Researcher: The target is a rhodanese domain-containing protein from Gordonia amarae, possibly just one domain of it.

Its sequence is: MTAVLSTVRVSTTSDLRISVLVSEYAGLTADGVIAVDMRSQHQRDVQGVLPGALAVDAGDVLDRLTPGTRESLRVASPEARWVLISDDGHDAEWLAWHLQARGISGATFLVGGFAALHAARVRAPLDSGELATISAH

The starting minibinder, 92 residues long, is: EEELAKFSEEEREELAKFFEEYLRELRKAKRKGFKSLSKSERKKILRKIQSKFFRRVLSLISKTHSQEAIRAFFAVLIALMDKAWEALERED

Computed backbone of the complex, before any changes:
Amino acid sequence: MTAVLSTVRVSTTSDLRISVLVSEYAGLTADGVIAVDMRSQHQRDVQGVLPGALAVDAGDVLDRLTPGTRESLRVASPEARWVLISDDGHDAEWLAWHLQARGISGATFLVGGFAALHAARVRAPLDSGELATISAH
Amino acid sequence: EEELAKFSEEEREELAKFFEEYLRELRKAKRKGFKSLSKSERKKILRKIQSKFFRRVLSLISKTHSQEAIRAFFAVLIALMDKAWEALERED
């Protein structure tokens, strides 16, 4: 399978990205990148949910994002683009690499994770009510 | 093996140590009655062992190697991990 990834793409691996900065997050999700909140339910309960993101516990990420299985998310297609969000980015980082190694070339991770998004949200003024959910799009 | 040629001898030695520890943790889980657990419980244990292993790997290589090298190496690691898991499953 892994050799197939490098063969099928034909393109260079330099076209692939692995990381997403907080400054890029809103634009990418507005452009169709699917945000996946892989924090535990306890963390979501304590720190709050991430609006517009699919909640998929870290242990299920590989199964749910891989297309064509019984456990696959409906939106999990070979062309899907993902940004994984863990608490501080570290768990998301290795899962993004793991997904890419299995042929899911659109998998990325958010640098700094939920903590970085939360810090940016606290200091940014909001135009309230305007961020419609983007997880279904 | 080709992907490993891009790593230093010291890096290869450390990576081998991390993988040996990973295998040791898998065998330990199996001895503790891994098969008597539900699929969900087994997956949770495997995730913890994998997380520990991969964090060490990324800490070692992520700032000194290209994304292409890291991606290629993960493909090798994933294949080795899949084979190790299959072997453990067969022993029962």
């Amino acid at each position: 399978m892994t050799a197939v990834l490098s063969t099928v793409r034909v393109s260079t691996t330099s076209d692939l990205r692995i990381s997403v900065l907080v400054s890029e997050y809103a634009g990418l999700t507005a452009d169709g990148v699917i945000a996946v909140d892989m924090r535990s339910q306890h963390q979501r309960d304590v720190q709050g949910v991430l609006p517009g993101a699919l909640a998929v516990d870290a242990g299920d990420v590989l199964d749910r994002l891989t297309p064509g299985t019984r456990e696959s998310l409906r939106v999990a297609s070979p062309e899907a683009r993902w940004v994984l969000i863990s608490d501080d980015g570290h768990d998301a980082e290795w899962l993004a690499w793991h997904l890419q190694a299995r042929g899911i070339s659109g998998a990325t991770f958010l640098v700094g994770g939920f903590a970085a998004l939360h810090a940016a949200r606290v200091r940014a003024p909001l135009d309230s009510g305007e961020l419609a959910t983007i997880s279904a799009h | 093996e080709e992907e490993l040629a891009k790593f230093s001898e010291e890096e290869r030695e450390e990576l081998a140590k991390f993988f040996e520890e990973y295998l040791r943790e898998l065998r330990k889980a199996k001895r503790k009655g891994f098969k008597s657990l539900s699929k969900s419980e087994r997956k949770k244990i495997l995730r913890k062992i994998q997380s520990k292993f991969f964090r060490r790997v990324l800490s070692l290589i992520s700032k000194t190697h290209s994304q292409e090298a890291i991606r290629a190496f993960f493909a090798v690691l994933i294949a080795l991990m899949d084979k190790a898991w299959e072997a453990l499953e067969r022993e029962d």

What site does it cover?

Modeller: A largely helical surface, where the target's Trp94, Trp97 and His98 offer rings to pack against, flanked by acidic residues such as Asp63, Asp91 and Glu93. The binder meets it with its third and fourth helices. However plausible they seem, these structures and binding effects are computed, not measured.

Researcher: Each candidate is built on the baseline, the best design so far, and compared with it. What about isoleucine in place of Ser51 with methionine in place of Phe74?

Modeller: That pair is expected to hurt. In the starting binder, Ser51 on helix 3 hydrogen-bonds to the target's Asp91, and Phe74 on helix 4 rests against target Trp97. Isoleucine cannot make that bond and methionine has no ring, so either could be responsible, but the candidate has no reliable pose to check.

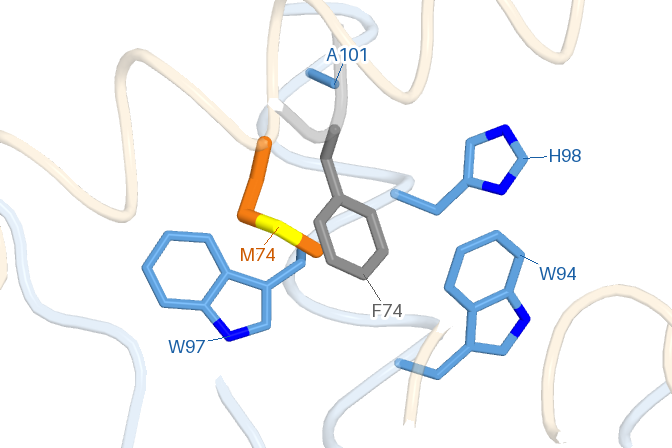
Methionine in place of Phe74, with the old side chain gray, the new one orange, and target Trp94, Trp97, His98 and Ala101 blue. The close-ups each come from a single predicted structure, whose polar contacts are dashed; some don't hold up in repeat predictions, and the text doesn't count them.

Researcher: And leucine in place of Gln67 with tyrosine in place of Phe74?

Modeller: Predicted affinity decreases sharply. Both original helix 4 residues lie against target Trp97. Leucine removes a polar amide and tyrosine adds a hydroxyl that may be awkward to bury, but with the pose uncertain and the substitutions paired, neither can be singled out.

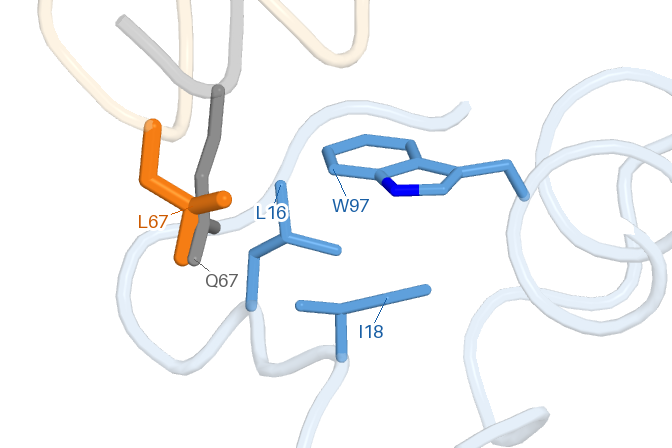
Leucine in place of Gln67, with target Leu16, Ile18 and Trp97.

Researcher: What does glutamine in place of Asp82 do?

Modeller: It is predicted to diminish binding. Asp82, on helix 4, forms a salt bridge with the target's Arg102. Neutral glutamine cannot supply that charge pairing, a plausible cause, although its own contacts are uncertain.

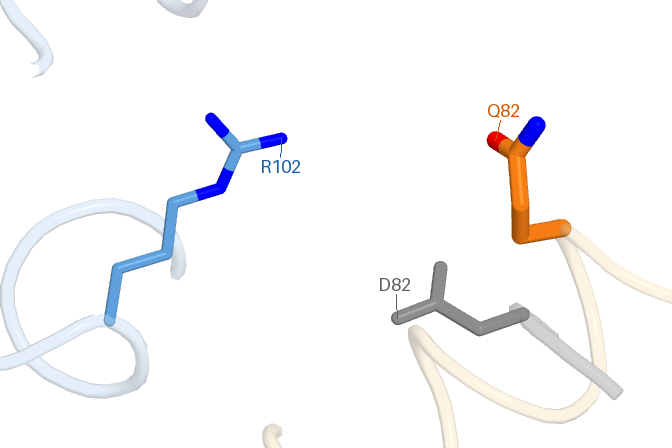
Glutamine in place of Asp82, with target Arg102.

Researcher: How about asparagine in place of Gln67?

Modeller: This candidate is predicted to bind more tightly and becomes the baseline. Asparagine keeps the contact with target Trp97 and adds one with Leu16 in a target loop, suggesting that the shorter amide fits this corner better. Elsewhere, binder Lys39 gains a salt bridge to target Glu71 and binder Phe74 reaches target Trp94, while binder Arg71 loses its hydrogen bond to target Gln100.

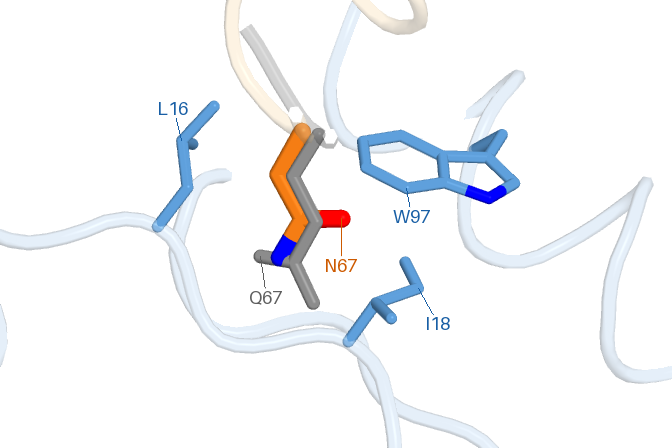
Asparagine in place of Gln67, with target Leu16, Ile18 and Trp97.

Researcher: What about tyrosine in place of Ser62 plus leucine in place of Arg71?

Modeller: Predicted affinity decreases. Binder position 62, in a loop, only grazes target Glu93 either way. On helix 4, leucine retains arginine's contacts with target Trp97 and Gln100 but trades Leu16 for Ala101. Despite a new salt bridge from binder Arg47 to target Asp63, the binder loses its Lys39 salt bridge, its Ser51 hydrogen bond and some Phe74 packing, which may outweigh that gain.

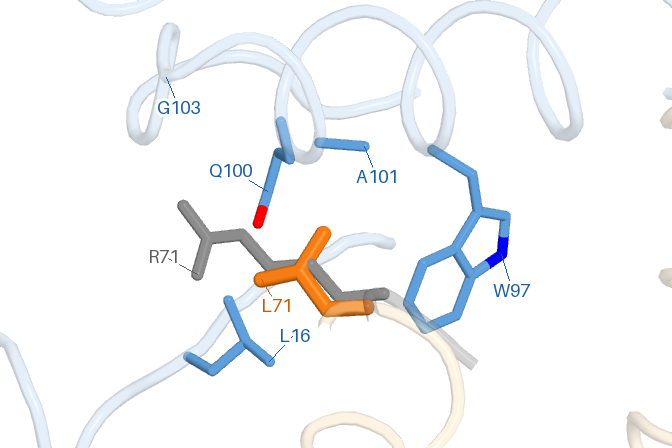
Leucine in place of Arg71, with target Leu16, Trp97, Gln100 and Ala101.

Researcher: And phenylalanine in place of Leu58?

Modeller: It is predicted to bind worse. Leu58, on helix 3, nestles against target Glu93, Trp94 and Trp97. Phenylalanine loses Trp94 and the binder shifts, gaining hydrogen bonds through its Arg71 but giving up its Lys39 salt bridge. The rigid ring may be too bulky for this spot.

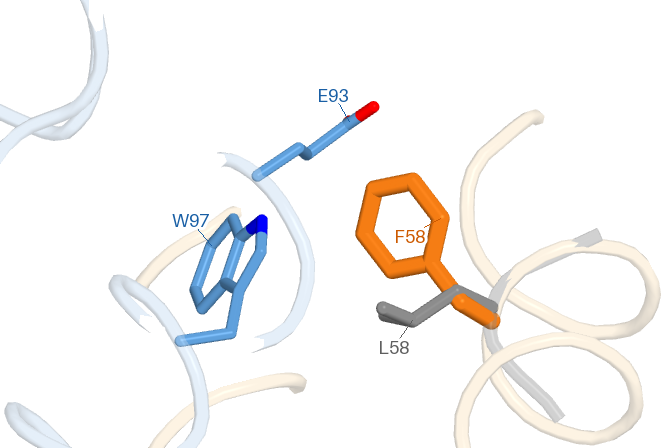
Phenylalanine in place of Leu58, with target Glu93 and Trp97 and the old binder overlaid on the new pose.

Researcher: What happens with glycine in place of Ser62?

Modeller: That is expected to hurt. Serine's glancing contact with target Glu93 disappears, which seems too little to explain the result. Glycine may make the binder's loop more flexible.

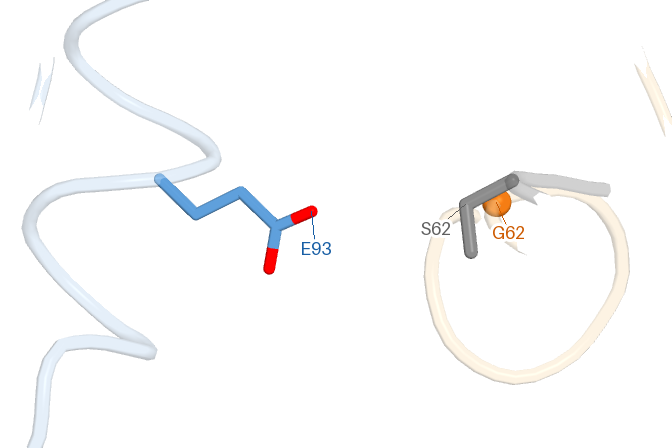
Glycine in place of Ser62, with target Glu93.

Researcher: How does methionine in place of Phe54 fare?

Modeller: It is predicted to bind much more weakly. The helix 3 phenylalanine lies against target Trp94, whereas methionine hardly reaches it. Binder Phe74 also loses that tryptophan, and binder Arg47 leaves target Gly59. A slender, flexible chain apparently fills this space poorly.

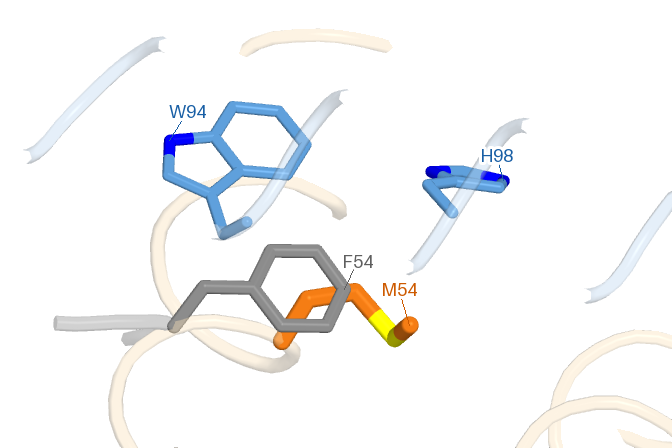
Methionine in place of Phe54, with target Trp94 and His98.

Researcher: And threonine in place of Arg71?

Modeller: Predicted affinity decreases greatly. The binder's arginine stretches across target Leu16, Trp97 and Gln100. No dependable pose emerges for threonine, but it is probably too short to span them, and its branching near the backbone is generally unfavorable in helices.

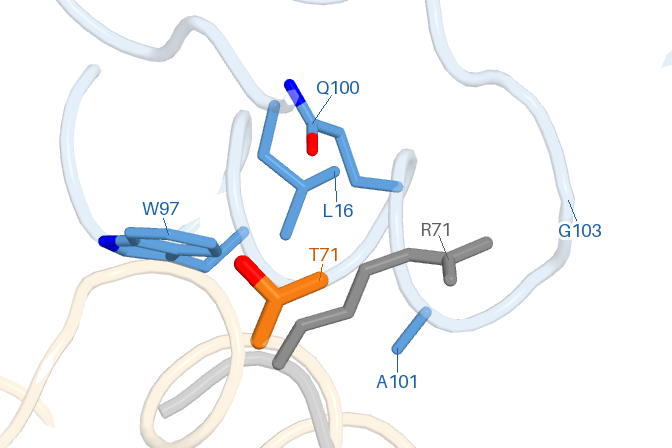
Threonine in place of Arg71, overlaid on the earlier design's pose, with target Leu16, Trp97 and Gln100.

Researcher: What about glutamate in place of Phe74?

Modeller: That is expected to hurt badly. The baseline's phenylalanine touches both Trp94 and Trp97 of the target. The candidate's placement is uncertain, but burying a negative charge against those rings would probably cost both packing and favorable contact with water.

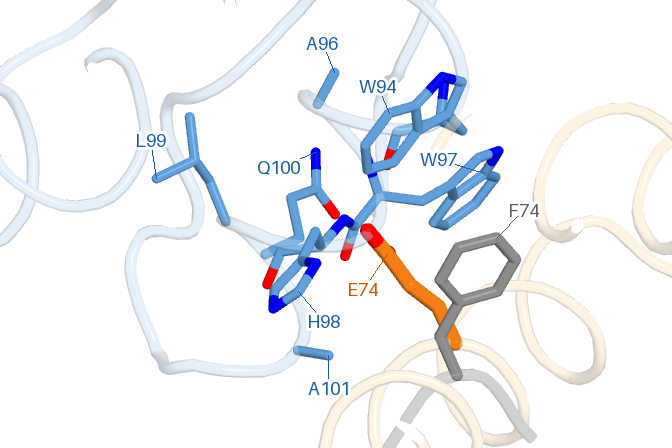
Glutamate in place of Phe74, overlaid on the earlier design's pose, with target Trp94, Trp97 and His98.

Researcher: And phenylalanine in place of Arg47?

Modeller: Predicted affinity increases greatly, making this the baseline, with Asn67 retained. Arginine on helix 3 packs only against target Gly59, while phenylalanine contacts Ala58, Gly59, Asp91, Trp94 and Leu95. The ring seems to fill a largely nonpolar hollow that arginine leaves open. Binder Phe54 also gains target His98, and binder Arg71 recovers its hydrogen bond to target Gln100.

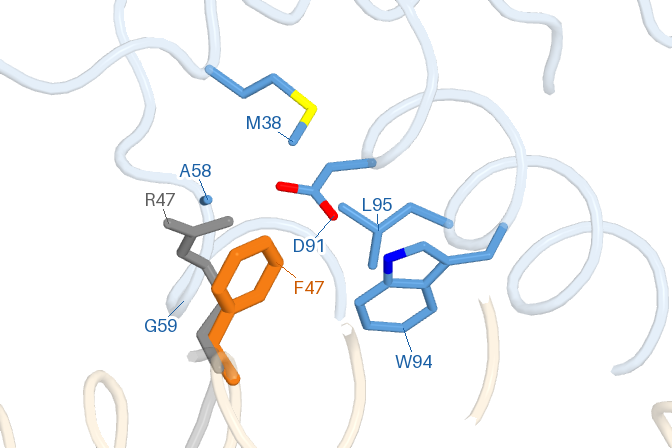
Phenylalanine in place of Arg47, with target Ala58, Gly59, Asp91, Trp94 and Leu95.

Researcher: What comes of tyrosine in place of Ser51 with asparagine in place of Arg55?

Modeller: The candidate is predicted to bind far worse. Both original helix 3 residues engage target Asp91, serine by a hydrogen bond and arginine by a salt bridge. Asparagine removes the charge and tyrosine may crowd the site, though there is no trustworthy pose to confirm either explanation.

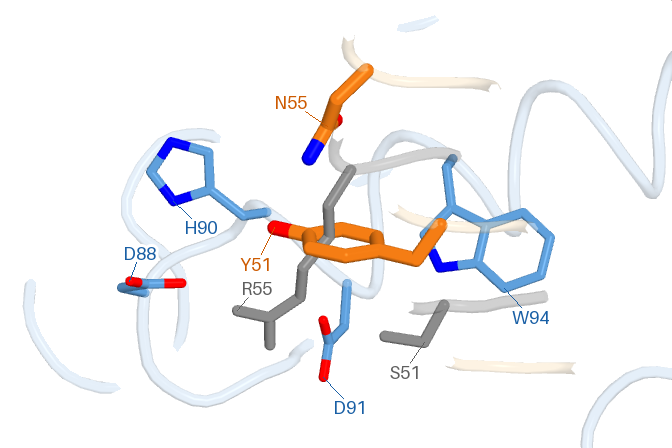
Tyrosine in place of Ser51 and asparagine in place of Arg55, with target Asp88, His90, Asp91 and Trp94.

Researcher: How about histidine in place of Glu3 with glutamate in place of Ala16?

Modeller: Together they are predicted to boost binding, and both join the baseline. These positions, on binder helices 1 and 2, make no lasting contact with the target before or after, so the contacts do not explain the gain.

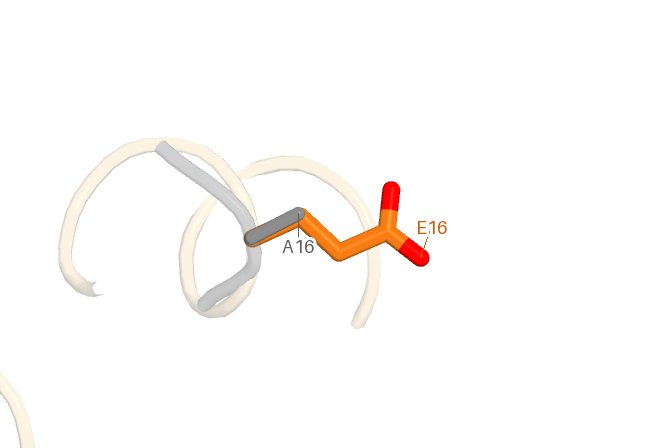
Glutamate in place of Ala16, with no target residue near enough to draw.

Researcher: And leucine in place of Phe54?

Modeller: Predicted affinity is about unchanged, so the baseline keeps phenylalanine. Leucine holds on to target Trp94 but loses His98. The binder repositions, losing some other packing while its Lys43 and Arg55 gain salt bridges to target Glu71 and Asp88, respectively. Set beside methionine's result on an earlier baseline, this suggests that firm packing against Trp94 matters more than aromaticity.

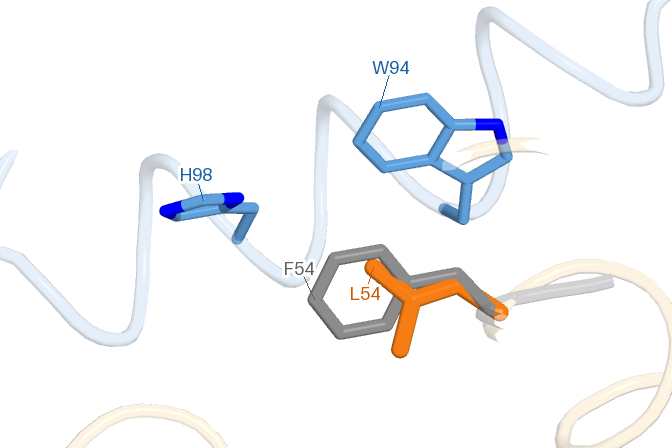
Leucine in place of Phe54, with target Trp94 and His98.

Researcher: What about histidine in place of Ile70 with methionine in place of Arg71?

Modeller: They are predicted to diminish binding greatly. Ile70, on helix 4, sits against target Trp97, which histidine merely brushes. Methionine keeps target Leu16 and Trp97 but loses the packing and hydrogen bond with Gln100, and the pose moves. Either substitution could contribute.

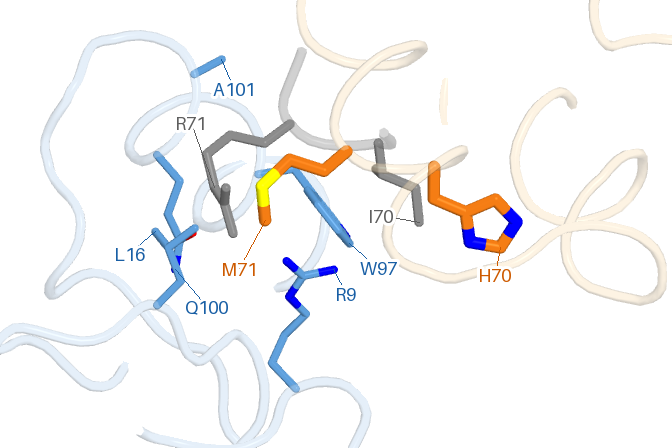
Histidine in place of Ile70 and methionine in place of Arg71, with target Leu16, Trp97 and Gln100.

Researcher: And histidine in place of Phe47 with lysine in place of Leu58?

Modeller: This candidate is predicted to bind far more weakly. Of phenylalanine's target contacts, histidine retains only Ala58 and Leu95. Lysine forms a salt bridge with target Glu93 but abandons both tryptophans. The new charge pair apparently cannot repay the nonpolar packing lost across the two positions.

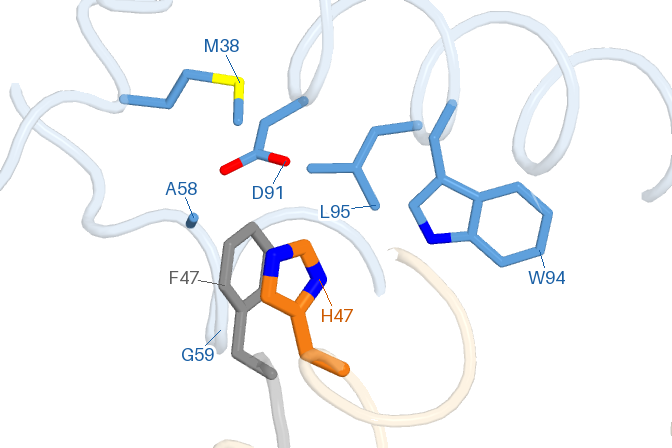
Histidine in place of Phe47, with target Ala58, Gly59, Asp91, Trp94 and Leu95.

Researcher: How does histidine in place of Ser51 fare alongside methionine in place of Arg71?

Modeller: Predicted affinity decreases. Histidine keeps the hydrogen bond to target Asp91 and adds one to Trp94, while methionine gains target Ala101 but loses the hydrogen bond to Gln100. Despite new contacts elsewhere, binder Phe47 loses target Leu95 and binder Phe54 loses target His98. Those losses may count for more than the additions.

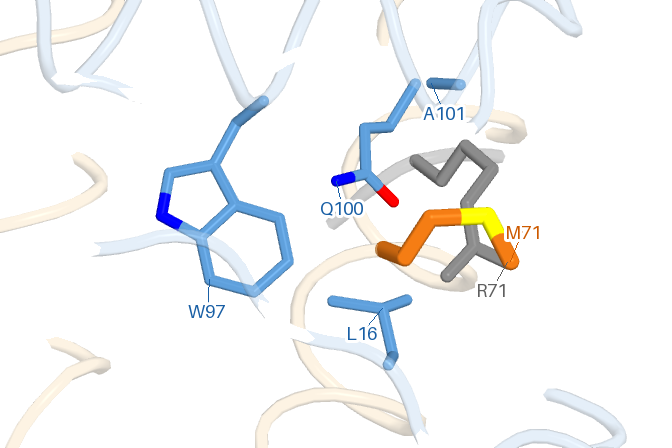
Methionine in place of Arg71, with target Leu16, Trp97, Gln100 and Ala101.

Researcher: And asparagine in place of Ile70?

Modeller: It is expected to hurt severely. Asparagine still touches target Trp97, but the binder shifts: its Ser51 and Leu58 lose their packing with target Trp94, and its Phe54 leaves target His98. A polar amide is probably a poor replacement for isoleucine's hydrocarbon surface, consistent with the earlier candidate carrying histidine here.

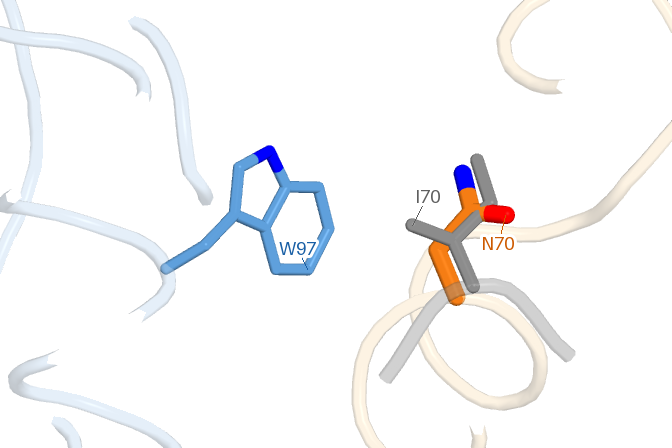
Asparagine in place of Ile70, with target Trp97 and the old binder overlaid on the new pose.

Researcher: Which design comes out best overall?

Modeller: The one with histidine in place of Glu3, glutamate in place of Ala16, phenylalanine in place of Arg47 and asparagine in place of Gln67. It is predicted to bind far better than the start, with a confidently modelled interface.

Its sequence is: EEHLAKFSEEEREELEKFFEEYLRELRKAKRKGFKSLSKSERKKILFKIQSKFFRRVLSLISKTHSNEAIRAFFAVLIALMDKAWEALERED

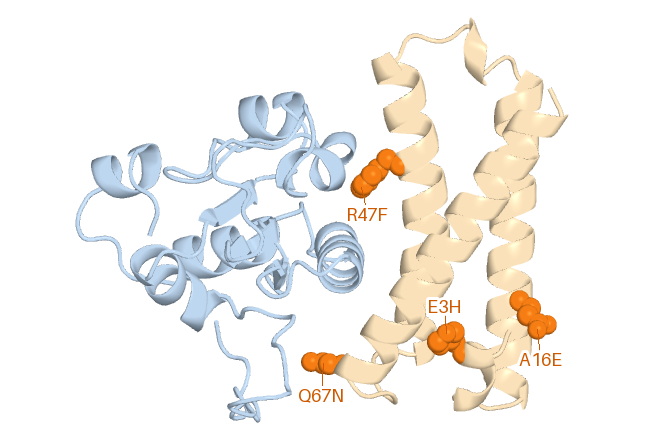
The whole final complex, with the target pale blue, the binder pale orange and side chains that differ from the start as orange spheres.

Researcher: What does this target want from a binder?

Modeller: The predictions favor close nonpolar packing around the target's Trp94, Trp97 and His98. On the binder, that means phenylalanine at 47, the largest single gain, with phenylalanine or leucine at 54, leucine at 58, isoleucine at 70 and phenylalanine at 74.

Around that core they favor specific polar partners. Binder Ser51 and Arg55 engage target Asp91, the short Asn67 hydrogen-bonds to the backbone of target Leu16 in the final model, and the long Arg71 reaches target Gln100. Aspartate is also preferred to glutamine at binder position 82, although its starting salt bridge is absent from the final interface.

They argue against polar or charged side chains in the binder's nonpolar patch, methionine at 54, a bulky ring at 58, glycine at 62 and threonine at 71. An extra salt bridge or hydrogen bond is not expected to help when it costs packing against the target's tryptophans.